Side-chain swaps in a nanobody against a DUF2914 protein

The target is a DUF2914 domain-containing protein from Nautiliaceae.

Target sequence: MKKILLLCFTLITLFGYDVKEFVTCKDVQNLTPVEITDKFTTADKKVYAFAYFTNIEENSLIDFIWEKEVNGIWKLYADIQLPIFAGVRWRTYSNITIRPFFTGKWRVSIVEGNDTIDTKEFYITEANETK

Starting nanobody, numbered sequentially along the chain like the target: QVQLQESGGGLVQAGGSLRLSCAASGSSISKYINGWYRQAPGKEREFVAAIAVDGSTIYADSVKGRFTISRDNAKNTVYLQMNSLKPEDTAVYYCAVGDPEGSGAAYWGQGTQVTVSS

A model of the two together, with the target as the first chain:
Amino acid sequence: MKKILLLCFTLITLFGYDVKEFVTCKDVQNLTPVEITDKFTTADKKVYAFAYFTNIEENSLIDFIWEKEVNGIWKLYADIQLPIFAGVRWRTYSNITIRPFFTGKWRVSIVEGNDTIDTKEFYITEANETK
Amino acid sequence: QVQLQESGGGLVQAGGSLRLSCAASGSSISKYINGWYRQAPGKEREFVAAIAVDGSTIYADSVKGRFTISRDNAKNTVYLQMNSLKPEDTAVYYCAVGDPEGSGAAYWGQGTQVTVSS
């Protein structure tokens, strides 16, 4: 009597797309992340967050939310809203410029409306002059 | 290669309207995602509006309901109708022709200044 139907639900039904890749990196060239890392220094110029969406059912707005941890509390630094368009794939990125007082723990999230889709933590340390 | 030239910027009082135009040459814009971005002094460039190859549109939350993007394929021109302008809309506005599979414009215009006085 009981057939257990294994329901293969794709995550696409929740957001209308899949997130194939979400990384922090030192650069993005030709829609490709360069030097993927979660560790940066004040000698680096920028932190990039790169996101690769697939199977996008409808045009959507995505926010890159950049936050710094200050005294145990996440403080909003930047909210960068970008489109993703319906289709097979869409690659997008956001960046922040590293300033001297940016040392510490950070995170960047991709968000649609009030829903956090993914989050990557990263760290900025002072440039080290020791060898 | 696509060349883009914006026009229609200017000084306007809050609550006013402007219409920006972006004339393209070198290739048909109908094959690309066409968009408007803006950059205020000391801020990063931000997304404003875009129109996809199929004609569907998308707007940043900050402009939704006030701005309308449209495209005239016969004139190879993209428009941004800006109504109910606010001082925070003050920026240089850039049109862009984008890769159909990713962000980052393949081609940018030179920009047109919009200044909204209170």

All structures and changes in binding described here are computed predictions, not measurements.

Q: What does S56E do in the nanobody's CDR2?

A: The modelled interaction gets weaker. Glu56 hydrogen-bonds to target Asn59 just as Ser56 does, so the longer, charged side chain gains no new partner, while binder Ser103 stops packing against target Thr92. The starting sequence remains the working design.

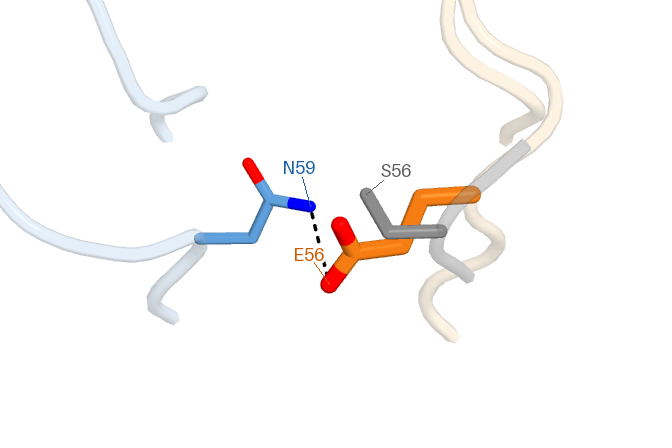
S56E beside target Asn59, with the old side chain in gray, the new one in orange and the target in blue. Throughout, dashed lines are the polar contacts of just the one model drawn; some don't hold up in repeat predictions, and the text doesn't count them.

Q: How does G102M+S103V in CDR3 fare?

A: This mutant is a poorer predicted binder and is set aside. Met102 rests against target Leu31, but Val103 loses serine's backbone pairing with target Arg91 and its hydrogen bond to Thr92. Binder Glu101 also loses its backbone bond to Arg91. The loop seems to come away from this target strand, though either swap could be responsible.

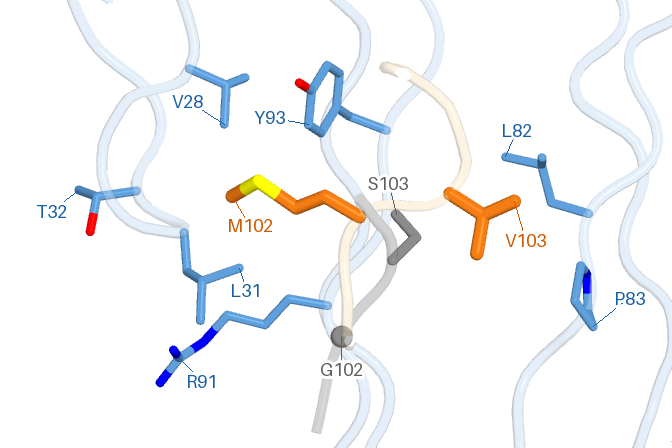
G102M+S103V with target residues including Leu31, Arg91 and Tyr93.

Q: What is the effect of G98S in CDR3?

A: It is predicted to be neutral, so Gly98 stays. Glycine has no consistent target contact, and serine only grazes target Trp90. Binder Ser103 loses its backbone pairing with target Arg91 and its packing against Thr92, without a clear cost.

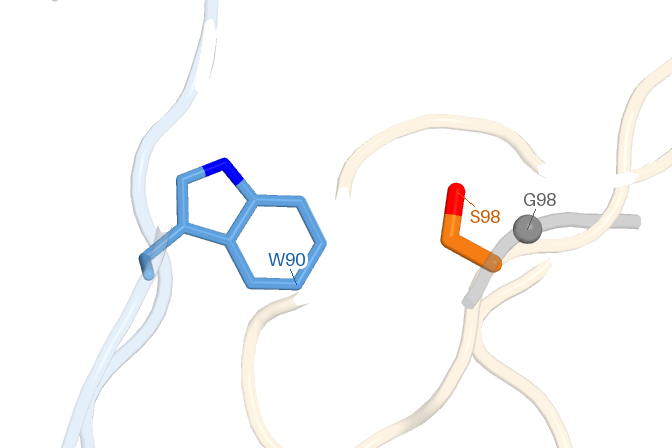
G98S near target Trp90.

Q: What happens with A105F in CDR3?

A: The mutant comes out ahead in the prediction and becomes the working design. Ala105 makes no lasting contact, whereas Phe105 lies against target Phe85 and Trp90, probably burying exposed aromatic surface. Framework Glu44 gains a salt bridge to target Lys46 and a hydrogen bond to Thr97. Binder Glu101 gives up its salt bridge to target Arg89, and binder Ala52 leaves Phe85.

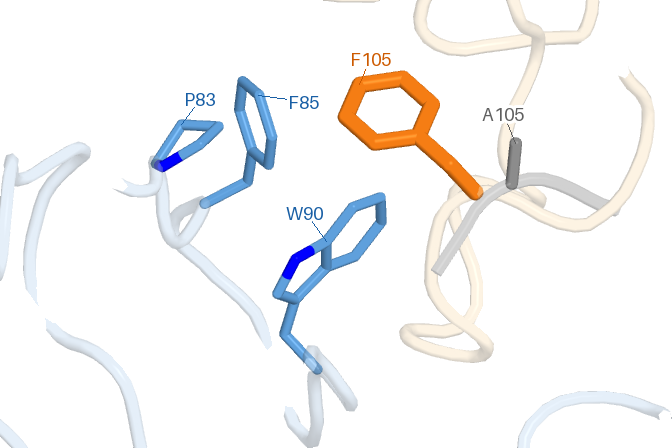
A105F with target Pro83, Phe85 and Trp90, the old binder laid onto the new pose.

Q: What about F105Y, which adds a hydroxyl to that ring?

A: The swap is predicted to be harmful, and Phe105 stays. Tyr105 holds no steady contact with the target, and binder Glu44 loses its bonds to target Lys46 and Thr97. The hydroxyl may be hard to accommodate against a nonpolar patch.

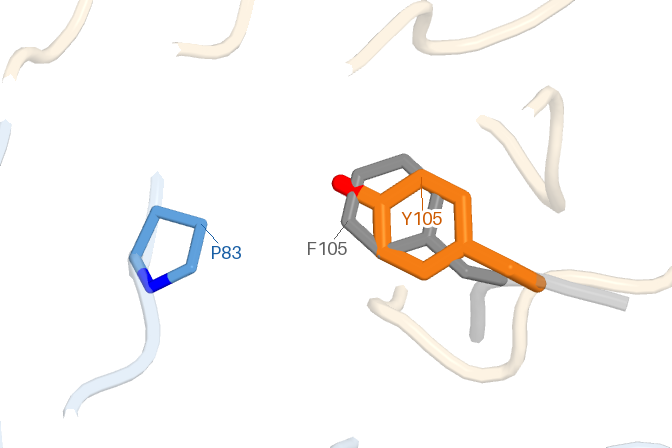
F105Y near target Pro83, the old binder laid onto the new pose.

Q: How does I58L+S103G, spanning CDR2 and CDR3, compare?

A: The modelled interaction gets stronger, and both swaps enter the working design. Leu58 covers the same target residues as isoleucine: Asn59, Ser60, Leu61, Pro83 and Phe85. Gly103 keeps a backbone hydrogen bond to target Arg91 and adds backbone-to-backbone pairing with it. Glycine's flexibility may help the chains meet, but this mutant alone cannot divide the credit.

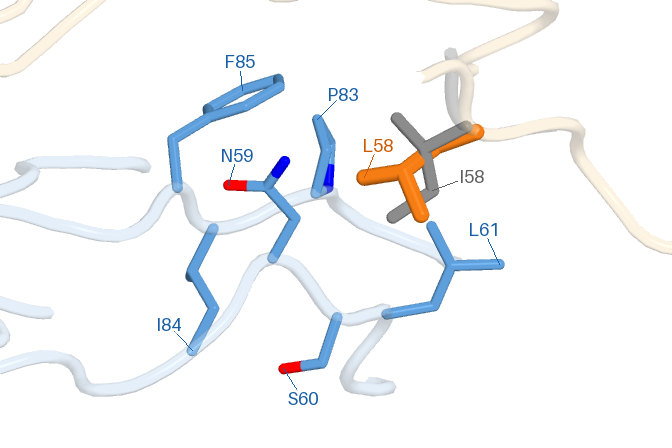
I58L among target Asn59, Ser60, Leu61, Pro83, Ile84 and Phe85.

Q: What does P100R do in CDR3?

A: It is predicted to be harmless but no help, so Pro100 stays. Proline only brushes target Arg89, and arginine only brushes Arg89 and Ala86. This position appears to lie at the margin of the interface.

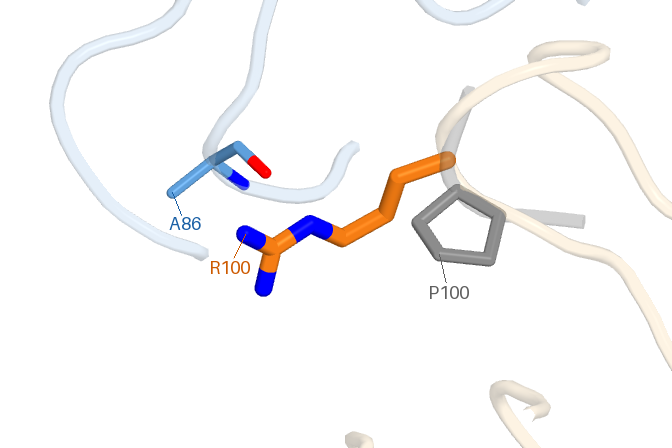
P100R near target Ala86.

Q: How does G104D in CDR3 turn out?

A: It comes out behind in the prediction and is dropped. Gly104 skims target Leu31, Trp90 and Arg91, while Asp104 packs against Tyr93 in a shifted pose. Framework Tyr37 and Phe47 gain hydrogen bonds to target Gln81, but binder Glu44 loses target Lys46, Asn95 and Thr97. Partly burying a carboxylate beside an aromatic ring may be costly.

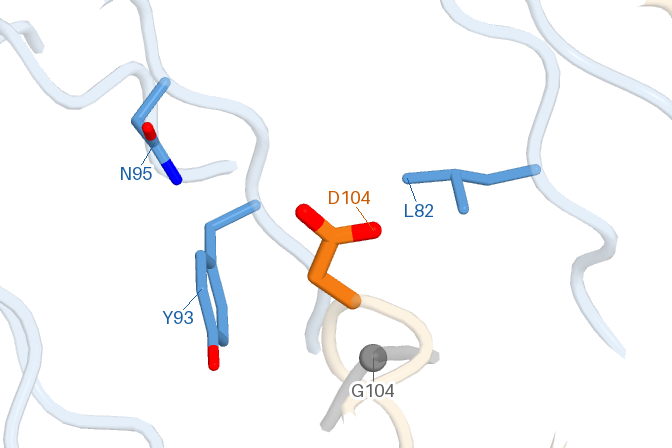
G104D with target Leu82, Tyr93 and Asn95, the old binder laid onto the new pose.

Q: What comes of E101A+F105I in CDR3?

A: Predicted binding is about the same, and the working design is unchanged. Ala101 keeps the hydrogen bond to target Arg89, which uses the binder's backbone and needs no glutamate. Ile105 still packs against target Trp90, though no longer Phe85. A large aliphatic side chain seems a workable substitute here, unless the two swaps offset each other.

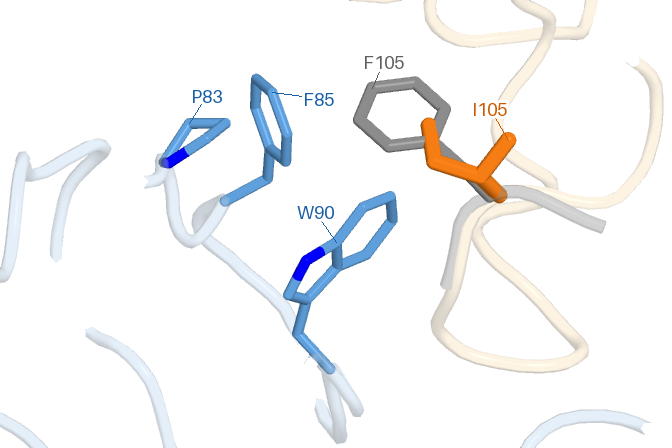
F105I with target Pro83, Phe85 and Trp90.

Q: What if L58I restores the original CDR2 residue?

A: The modelled interaction gets much weaker, so Leu58 stays. Ile58 retains target Asn59, Pro83 and Phe85 but loses Ser60 and Leu61. The pose shifts, with binder Tyr37 and Phe47 reaching target Gln81 and binder Glu44 losing its partners. With Gly103 held constant, leucine itself clearly matters, perhaps because branching farther from the backbone fits this surface better.

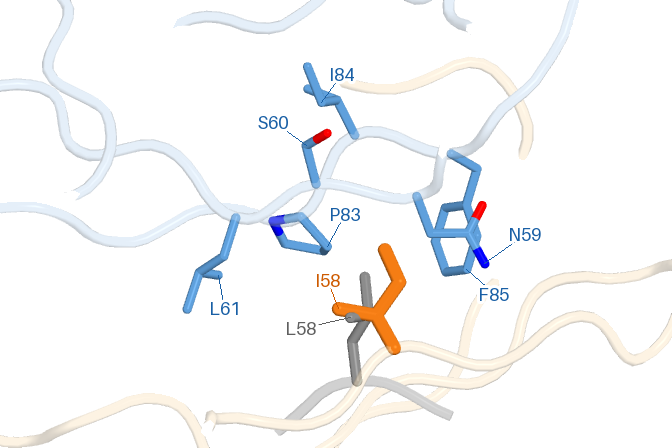
L58I among target Asn59, Ser60, Leu61, Pro83, Ile84 and Phe85.

Q: What does the neighboring CDR2 swap Y59L do?

A: It is predicted to be neutral and is not kept. Tyrosine and leucine alike make only glancing contact with target Leu61, so the target probably has little chance to distinguish them.

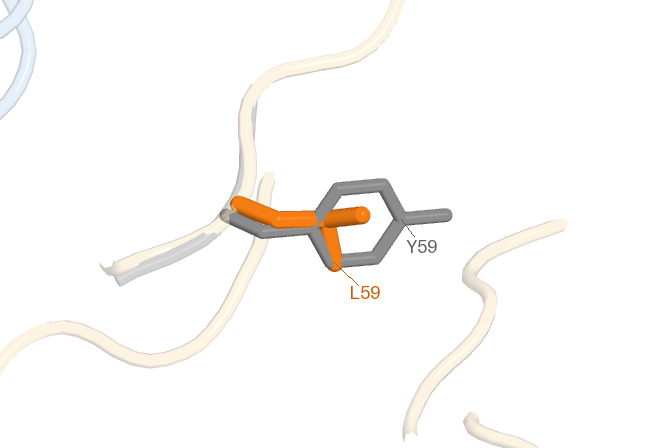
Y59L, with no target residue close enough to be drawn.

Q: How does F105S in CDR3 fare?

A: It is predicted to be strongly deleterious, and Phe105 is retained. Packing against target Phe85 and Trp90 gives way to faint contact with Leu31 and Trp90. A small polar side chain presumably leaves the aromatic patch uncovered.

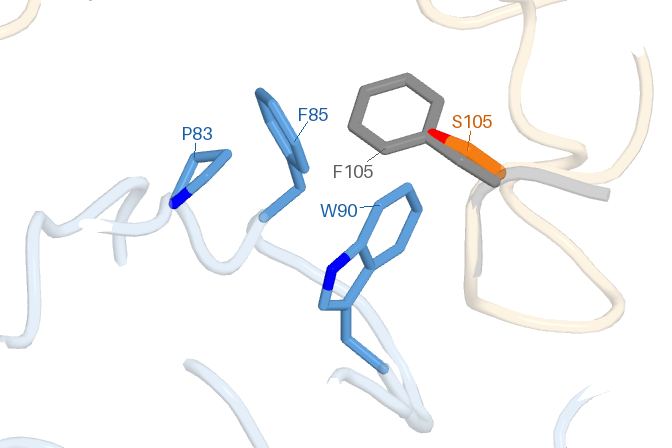
F105S with target Pro83, Phe85 and Trp90.

Q: What is the result of L58R+G103V?

A: This mutant is a far poorer predicted binder and is discarded. Arg58 hydrogen-bonds to the backbone of target Asn59 and still touches Leu61, but loses Ser60, Pro83 and Phe85. Val103 keeps the backbone pairing with target Arg91 but loses glycine's additional bond to it. Both charge on a nonpolar patch and bulk in the loop could contribute.

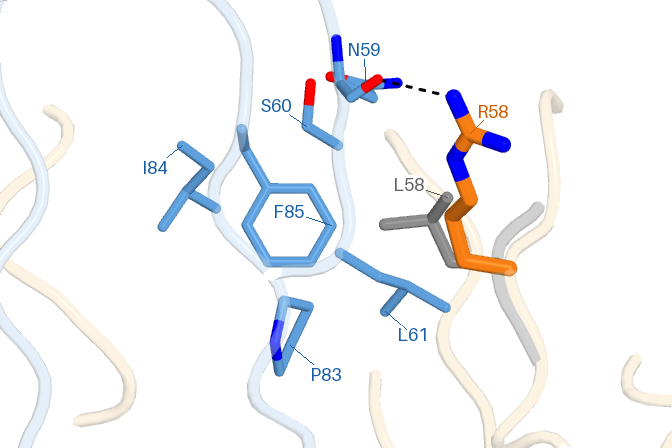
L58R with target Asn59, Ser60, Leu61, Pro83, Ile84 and Phe85.

Q: What does G104P do in CDR3?

A: The swap is predicted to be beneficial and joins the working design. Where glycine hardly meets the target, Pro104 packs against target Leu82 and Tyr93. Its compact nonpolar ring likely suits them and may stiffen the loop. The pose shifts: binder Glu44 trades target Lys46, Asn95 and Thr97 for Ala78 and the Asp79 backbone, and binder Tyr37 bonds to the target's Gln81 backbone.

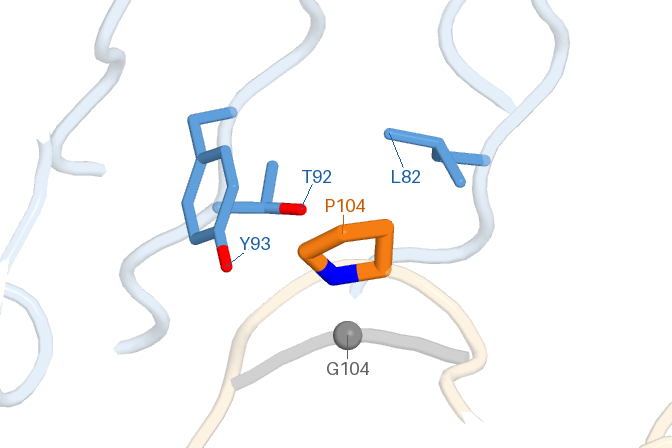
G104P with target Leu82, Thr92 and Tyr93, the old binder laid onto the new pose.

Q: How does I33V+P104Y, spanning CDR1 and CDR3, compare?

A: It comes out far behind in the prediction and is not adopted. The shorter Val33 keeps target Trp90 but loses Phe85, while Tyr104 keeps target Tyr93 but loses Leu82. Binder Glu44 also stops packing against target Ala78 and Asp79. A new salt bridge from binder Glu101 to target Arg91 evidently fails to compensate, and the two swaps cannot be judged separately.

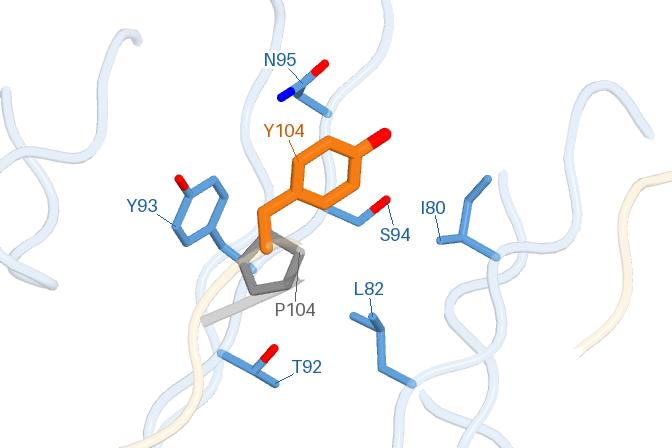
P104Y with target residues including Leu82, Thr92 and Tyr93.

The best design overall carries I58L+S103G+G104P+A105F. It is a far better predicted binder than the start, with a confidently modelled interface.

Final sequence: QVQLQESGGGLVQAGGSLRLSCAASGSSISKYINGWYRQAPGKEREFVAAIAVDGSTLYADSVKGRFTISRDNAKNTVYLQMNSLKPEDTAVYYCAVGDPEGGPFAYWGQGTQVTVSS

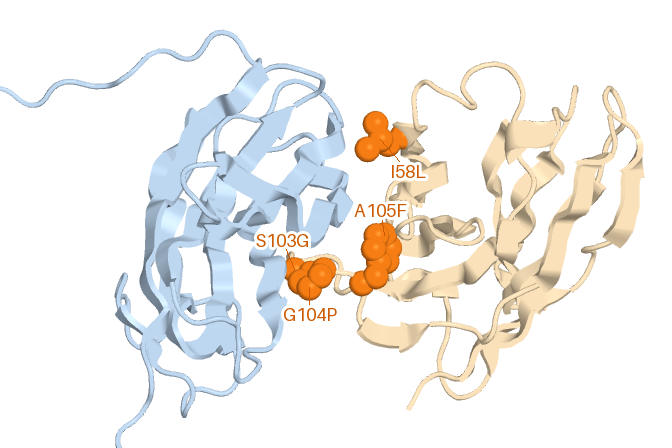
The final complex, with the target in pale blue, the binder in pale orange and side chains that differ from the start as orange spheres.

The predictions favor nonpolar cover for the target's Leu61, Leu82, Pro83, Phe85, Trp90 and Tyr93. On the binder, that means leucine at 58, proline at 104 and a large nonpolar residue at 105, such as phenylalanine, which rests on target Pro83 in the final pose. Binder Ile33 covers target Phe85 and Trp90, helped at Phe85 by Ala50 and Ala52, while Phe47 covers target Leu61 and Pro83.

Hydrogen bonds complete the modelled interface: binder Gly103 pairs with the target's Arg91 backbone, Ser56 and Thr57 hold target Asn59, and framework Tyr37, Phe47 and Glu44 engage target Gln81 and Asp79. The Gln81 bonds also appear in poorer predicted binders, so they are no guide on their own.

The predictions disfavor glutamate at binder position 56, isoleucine at 58, aspartate at 104, and serine or tyrosine at 105. Val33, Arg58, Met102, Val103 and Tyr104 are suspect only as members of paired swaps, and the swaps tried at 59, 98 and 100 make little predicted difference.